# A nanobody against a Caldilineaceae nucleotidyltransferase domain protein

The target is a nucleotidyltransferase domain-containing protein from unclassified Caldilineaceae.

Target sequence, possibly a single domain of the protein: MPFDTSVLDEAIERRSKRLEEERKRLFAQTISLLDKHSCHFGIRSAYIFGSLAQPRRFREHSDVDIAIETSRPELLTEAIGRFSSLLERDVDLVDLSVVPFADRIRREGVPWTPKSS

Starting nanobody, numbered sequentially like the target: QVQLVESGGGSVQAGGSLRLSCAASGKLDDDYVVGWFRQAPGKEREGVAALFIKYDVTYYADSVKGRFTVSLDNAKNTVYLQMNSLKPEDTALYYCAADRSRYINLLDPSRYSYWGQGTQVTVSA

The two are predicted to dock like this:
């Protein structure tokens, strides 16, 4: 009988599905946090980028990557701490006005804006 | 251009379930977002649930989390809203909407270009 790798293949696939479900859950949680806390932190717009925004690319130790346009940049460190605590995961929250790769984030990220009404 | 037709509305007692369907005339490729909205008499239209097809992400209003599930049947070009544990406050006219917008705060009705006619859901105590 040829060697059968089906048990290992199934375990790898199961782990991949679990991580992808976690990505989707965490994506939705991130939207909820932006909706709830944006006014307090002066966030006028945001982009979710990195592996969270890339189907099937999320890994066990991936950060949550968010870029923002903010009227209150002095609150950035506090926002990082709050979002990291609420998501129970490292959050990389960057200010679009100062990062050298802002144009790339605007092109490739998933945009969020406050509710218009 | 995409045309949307909702169906599956009706009357049910509290605790019951209904499944709404939103059939699309044009292909809902992965550049589309599909949202479910509802409007009770005298109230503003509010977002209920959305599907971000490209990212395979669903998003729900807090009032329906854990009770409602949105899904897509690609073969039938139809989006479903499964509504479980229904409450009288879920009574409303339910609309399906679609757009090529990529904004992730998907429960804002102003972001949607294509709308269905609505299907009535009535939940009695």
């Amino acid at each position: 009988m040829p060697f059968d790798t089906s048990v290992l293949d199934e375990a790898i696939e199961r782990r991949s599905k679990r991580l992808e479900e976690e990505r989707k859950r965490l994506f939705a949680q991130t939207i909820s946090l932006l909706d709830k806390h944006s006014c307090h932190f002066g966030i006028r717009s945001a982009y979710i980028f990195g592996s969270l925004a890339q189907p099937r690319r999320f890994r066990e130790h991936s950060d949550v990557d968010i870029a923002i346009e903010t009227s209150r940049p002095e609150l950035l460190t506090e926002a990082i701490g709050r979002f990291s605590s609420l998501l129970e995961r490292d959050v990389d929250l960057v200010d679009l006005s100062v990062v050298p790769f802002a144009d790339r984030i605007r092109r490739e990220g998933v945009p969020w804006t406050p509710k218009s009404s | 251009q995409v045309q949307l037709v909702e169906s599956g509305g009706g009357s049910v007692q509290a605790g019951g379930s209904l499944r709404l369907s939103c059939a699309a005339s044009g292909k809902l490729d992965d550049d589309y977002v599909v949202g479910w909205f509802r409007q009770a008499p005298g109230k503003e239209r509010e977002g209920v649930a959305a599907l971000f097809i490209k990212y395979d992400v669903t998003y729900y209003a807090d009032s329906v989390k854990g009770r409602f599930t949105v899904s897509l049947d690609n073969a039938k070009n139809t989006v479903y809203l499964q509504m479980n544990s229904l409450k009288p406050e879920d009574t409303a006219l339910y609309y399906c909407a679609a757009d090529r917008s990529r904004y992730i705060n998907l429960l804002d009705p102003s972001r949607y270009s294509y709308w269905g006619q609505g299907t009535q859901v009535t939940v009695s105590a």

All structures and effects described here come from computation, not experiment.

## Trial 1: N105->K

The binder's N105, in CDR3, has no assignable contacts because the starting design cannot be placed reliably on the target. Lysine reduces predicted binding. The variant's placement is also uncertain, so the comparison is tentative and has no structural explanation.

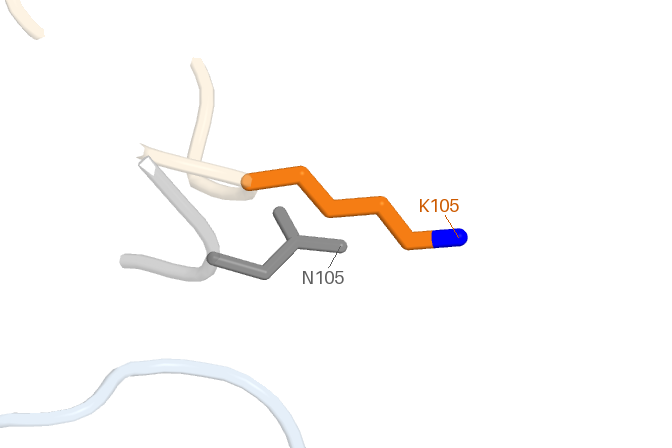
N105->K, with the old binder overlaid on the new pose and no target residue near enough to draw; close-ups show old side chains in gray, new ones in orange and target residues in blue. Throughout, dashed lines are the polar contacts of just the one model drawn; the text follows the consensus of the predictions, so the two can differ.

## Trial 2: F52->V

The binder's F52, an aromatic residue in CDR2 with no established partner, becomes a small, branched valine. Predicted binding is reduced, though neither pose is reliable enough to show why.

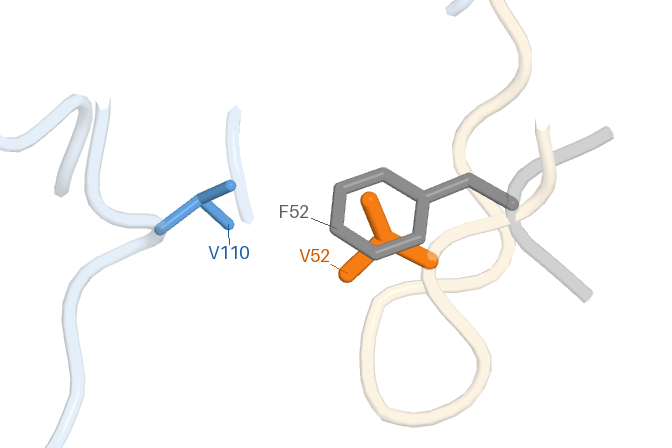
F52->V beside the target's V110.

## Trial 3: D56->G

Glycine removes the acidic side chain of the binder's D56, in CDR2, whose contacts are likewise unresolved. The result is reduced predicted binding. Lost charge or added flexibility could be responsible, but the pose remains doubtful.

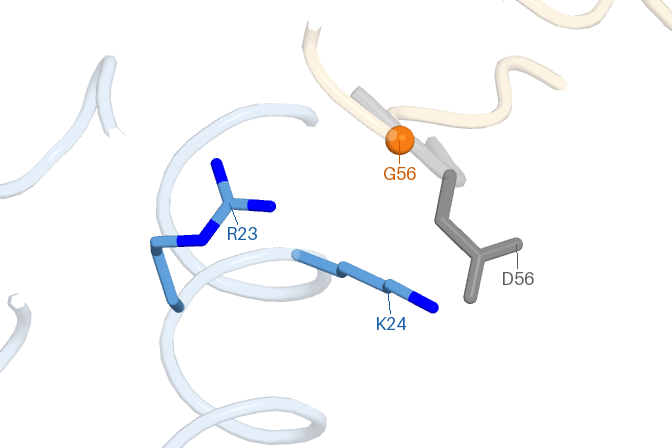
D56->G near the target's R23 and K24.

## Trial 4: Y103->L

Leucine replaces the binder's Y103, a CDR3 residue with no dependable contacts. This reduces predicted binding, again without a trustworthy pose to explain it.

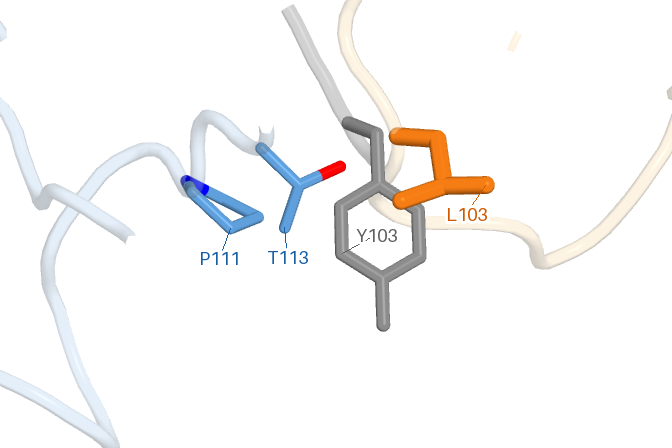
Y103->L near the target's P111 and T113.

## Trial 5: Y59->S

The binder's Y59, in CDR2 and also without a known partner, becomes serine, keeping a hydroxyl but losing the ring. Predicted binding is reduced, with the same uncertainty over placement. The starting sequence remains the best design so far.

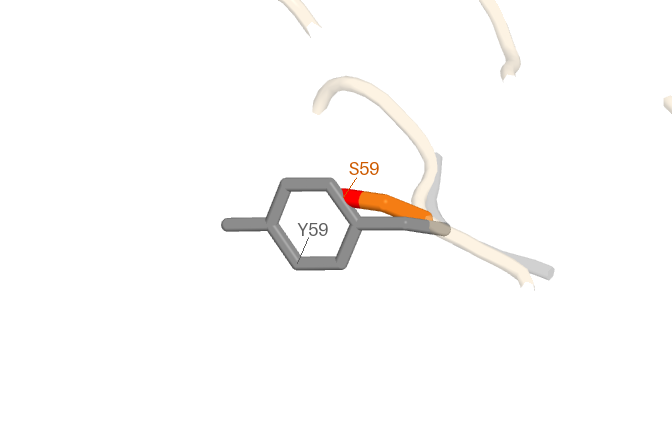
Y59->S, with the old binder overlaid on the new pose and no target residue close enough to show.

## Trial 6: Y55->L

The binder's Y55, another CDR2 tyrosine with unresolved contacts, becomes leucine. Predicted binding is improved, and the substitution is carried forward.

The nanobody now takes a defined position. The backbone of L55 hydrogen-bonds to the target's R23, and its side chain lies against the target's F27 and P55. Leucine probably fits this nonpolar patch better than the longer, rigid tyrosine.

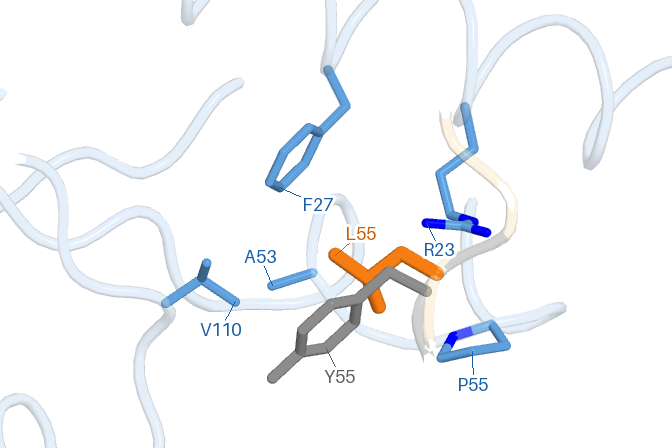
Y55->L among the target's R23, F27, A53, P55 and V110.

## Trial 7: L55->I

Isoleucine replaces the binder's L55, which touches the target's R23, F27 and P55. Predicted binding is reduced, so leucine stays.

The pose becomes uncertain again. The two residues are isomers, but isoleucine branches closer to the backbone, which suggests that shape matters here as well as hydrophobicity.

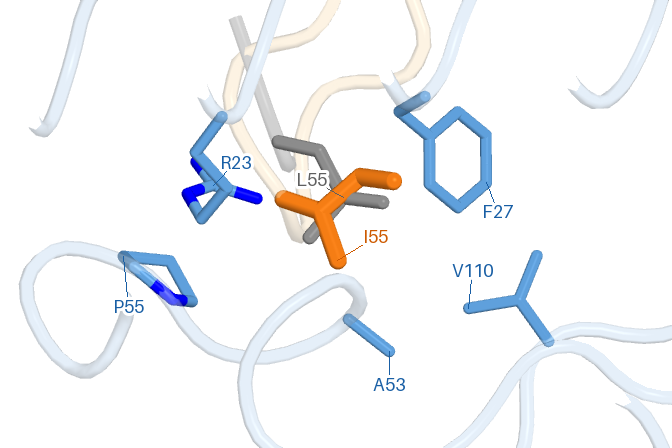
L55->I with the target's R23, F27, A53, P55 and V110.

## Trial 8: R100->S

The binder's R100, in CDR3, has no persistent contact with the target and is shortened to serine. Predicted binding is greatly improved, making this the best design so far.

Serine makes no lasting contact either, but its neighbors gain some. The binder's R102 hydrogen-bonds to the backbone of the target's G109 and rests against the target's P111. The binder's I104 forms a backbone-to-backbone hydrogen bond with the target's T113. Removing a bulky, charged side chain may let CDR3 settle along the target's strand and the loop that follows it.

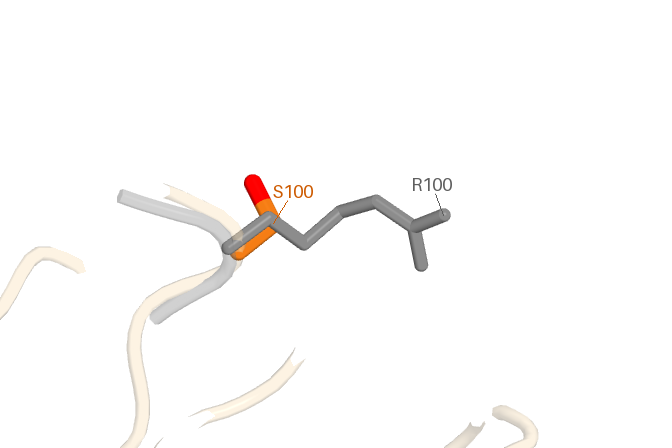
R100->S, with no target residue within drawing range.

## Trial 9: L106->R

Arginine replaces the binder's L106, another CDR3 residue with no consistent target partner. This sharply reduces predicted binding and is discarded.

The arginine reaches the target's I31 and forms a salt bridge with its D35. Meanwhile the binder's Y59 loses the target's D35 and S32, the binder's F52 leaves the target's F27, and the binder's L55 picks up the target's V110. The new salt bridge seems to compete with Y59 and displace CDR2, costing more than it supplies.

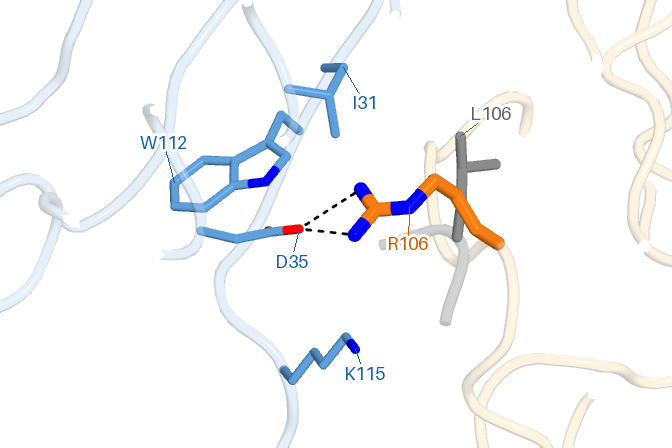
L106->R near the target's I31, D35, W112 and K115.

## Trial 10: T58->A

The binder's T58, in CDR2, only grazes the target's A28. With alanine here, predicted binding is reduced, and threonine is retained.

Alanine grazes A28 too. However, the binder's F52 and I104 both lose the target's F27, I104 also loses the target's I31, and the binder's L55 gains the target's V110. Threonine favors an extended backbone and may help position the residues that do make contact.

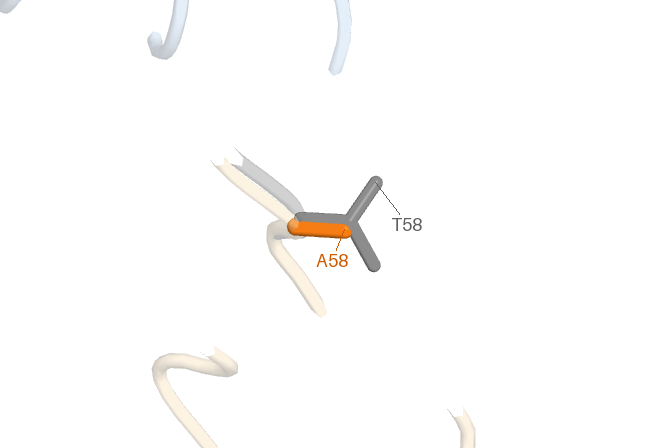
T58->A, with no target residue near enough to appear.

## Trial 11: L55->G

In the best design so far, the binder's L55 covers the target's F27, A53 and P55 while its backbone bonds to the target's R23. Glycine causes a large reduction in predicted binding and is not kept.

No reliable pose remains. Glycine leaves nothing to cover the nonpolar patch and probably loosens the loop as well.

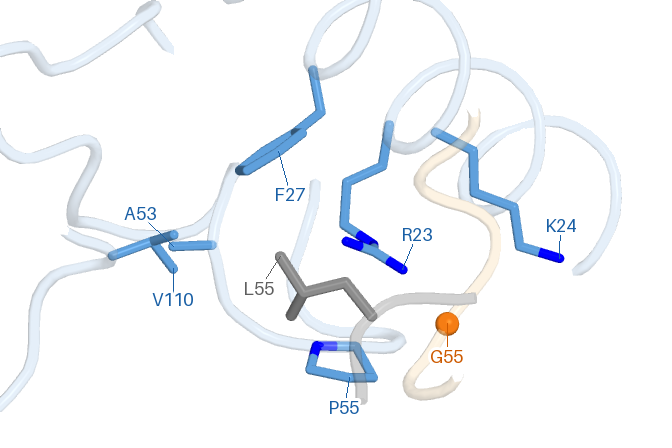
L55->G, with the variant overlaid on the earlier pose beside the target's R23, K24, F27, A53, P55 and V110.

## Trial 12: L55->V

Valine, one carbon smaller, replaces the binder's L55 at the same patch. Predicted binding is strongly reduced, and leucine again stays.

Valine keeps the target's R23, F27 and A53 but misses its P55. Farther away, the binder's I104 loses its backbone bond to the target's T113, although the binder's D108 gains a hydrogen bond to the target's S116. Leucine's reach and more distant branch point appear to seat the whole binder better.

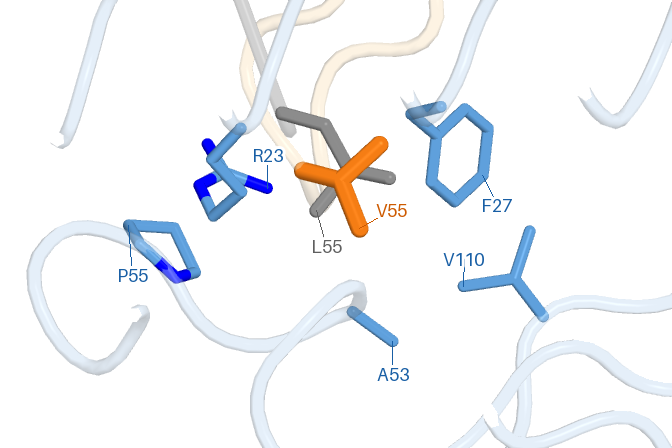
L55->V amid the target's R23, F27, A53, P55 and V110.

## Trial 13: F52->L

The binder's F52, now resting against the target's F27 and V110, becomes leucine. The substitution improves predicted binding and joins the best design so far.

Leucine keeps F27 and gives up V110, so the contacts alone do not explain the gain. A medium-sized, flexible side chain may fit more comfortably than a ring. Valine may have been too short, although it was tried in a design with an uncertain pose.

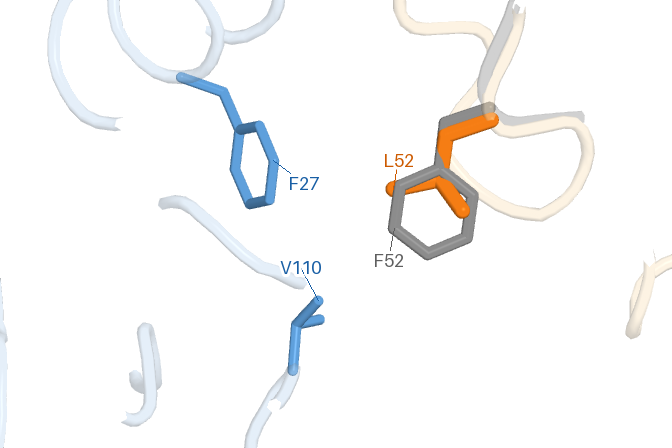
F52->L next to the target's F27 and V110.

## Trial 14: L107->N

The binder's L107, in CDR3, just brushes the target's K115 and is exchanged for polar asparagine. Predicted binding is reduced, so the substitution is dropped.

Asparagine sits more fully against K115, but the binder's I104 loses its contact with the target's W112 and its backbone bonds to the target's P111 and T113. Leucine probably supports the loop shape that permits this pairing.

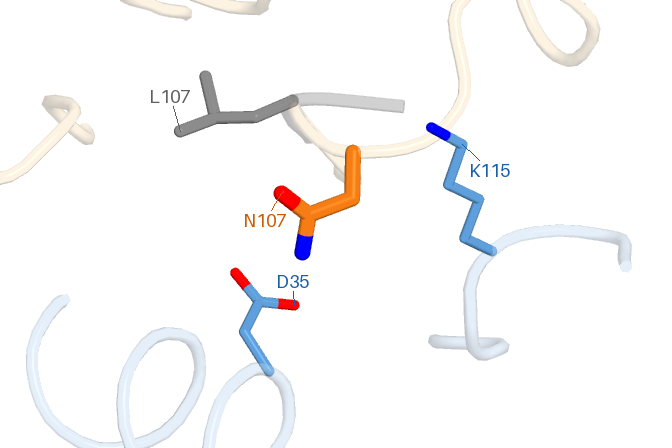
L107->N, with the old binder overlaid on the new pose near the target's D35 and K115.

## Trial 15: S110->G

Glycine replaces the binder's S110, a CDR3 residue that hydrogen-bonds to the target's S116. Predicted binding is essentially unchanged, and serine is kept.

Glycine makes only glancing contact with S116. The binder's R111 loses its bonds to the target's P114 and S116, and the binder's N105 leaves the target's K115, while the binder's Y59 gains a bond to the backbone of the target's S32. That gain may compensate, or polar contacts near the end of the target chain may be worth little.

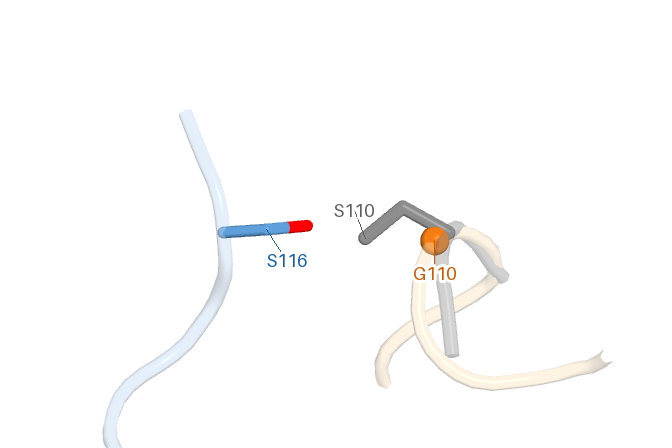
S110->G beside the target's S116.

## Trial 16: D108->E

The binder's D108, in CDR3, lies against the target's K115 and hydrogen-bonds to the backbone of its S116. Glutamate keeps the charge and adds a methylene. Predicted binding is markedly reduced, and aspartate stays.

Glutamate loses the hydrogen bond and scarcely meets K115. The binder's N105 also loses K115, and the binder's I104 parts from the target's W112 and T113. The longer side chain apparently disturbs the alignment of CDR3.

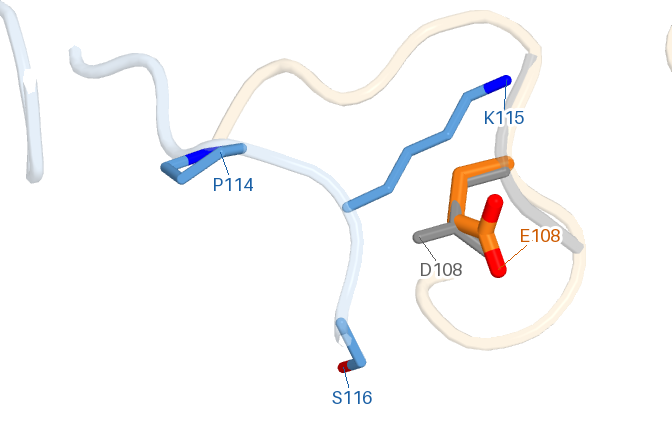
D108->E alongside the target's P114, K115 and S116.

## Trial 17: V57->E

The binder's V57, in CDR2, nestles against K24, F27 and A28 on a target helix. Glutamate here greatly reduces predicted binding and is set aside.

The complex no longer has a dependable pose. Although the target's K24 offers an opposite charge, burying a carboxylate against F27 and A28 is probably too costly.

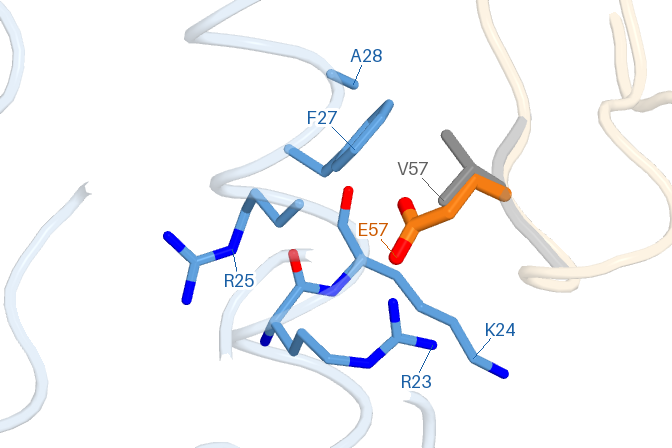
V57->E, with the variant overlaid on the earlier pose by the target's R23, K24, R25, F27 and A28.

## Trial 18: L55->H

Histidine puts a polar ring in place of the binder's L55, which contacts the target's R23, F27, A53 and P55. Predicted binding is much reduced, and leucine remains.

Histidine keeps the R23 bond, adds one to the backbone of A53 and touches the target's V110, but leaves F27 and P55. The binder's L52 also shifts from F27 to V110, the binder's Y59 loses the target's S32, and the binder's D56 approaches the target's like-charged E20. The binder's I104 replaces its Y103 against the target's P111. The added hydrogen bond apparently cannot repay the lost nonpolar fit.

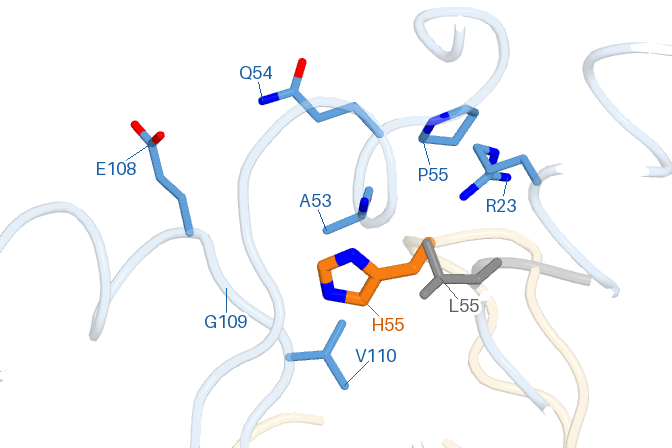
L55->H with the target's R23, A53, Q54, P55, E108, G109 and V110.

## The final design

The best design overall carries Y55->L, R100->S and F52->L. It has a confidently modelled interface and greatly improved predicted binding relative to the start.

Final sequence: QVQLVESGGGSVQAGGSLRLSCAASGKLDDDYVVGWFRQAPGKEREGVAALLIKLDVTYYADSVKGRFTVSLDNAKNTVYLQMNSLKPEDTALYYCAADSSRYINLLDPSRYSYWGQGTQVTVSA

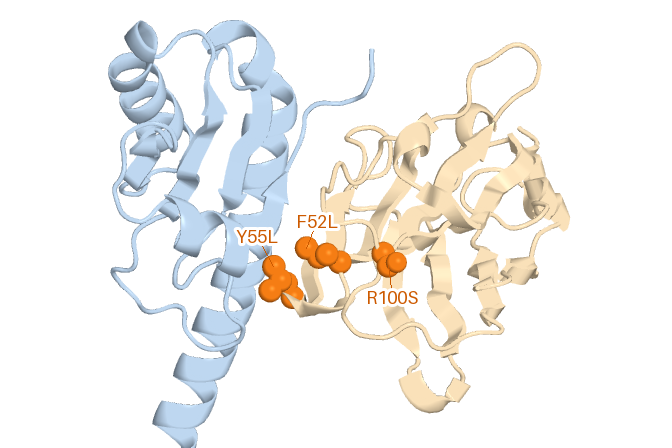
The whole final complex, with the target in pale blue, the binder in pale orange and side chains that differ from the start as orange spheres.

## What this target wants from a binder

The predictions favor nonpolar CDR2 side chains around the target's F27: leucine at binder positions 52 and 55, and valine at 57. Position 55 is especially selective, with leucine preferred over smaller, beta-branched and ring-bearing alternatives. On either side, the binder's D56 forms a salt bridge with the target's K24, and the binder's Y59 lies along the target's A28, I31 and S32 and hydrogen-bonds to its D35.

In CDR3, they favor a loop that pairs with the target's backbone. The binder's I104 bonds to the target's P111 and T113 while its side chain contacts the target's V110 and W112. The binder's Y103 and N105 flank this pairing, and a short acidic residue at binder position 108 suits the target's K115 and S116. The serine at binder position 110 appears dispensable.

Binder residues with little direct contact also matter, with serine favored over arginine at 100 and with T58, L106 and L107 best retained. The predictions argue against placing charge on the nonpolar patch, lengthening the binder's D108, or adding a salt bridge or hydrogen bond that displaces the packing around the target's F27.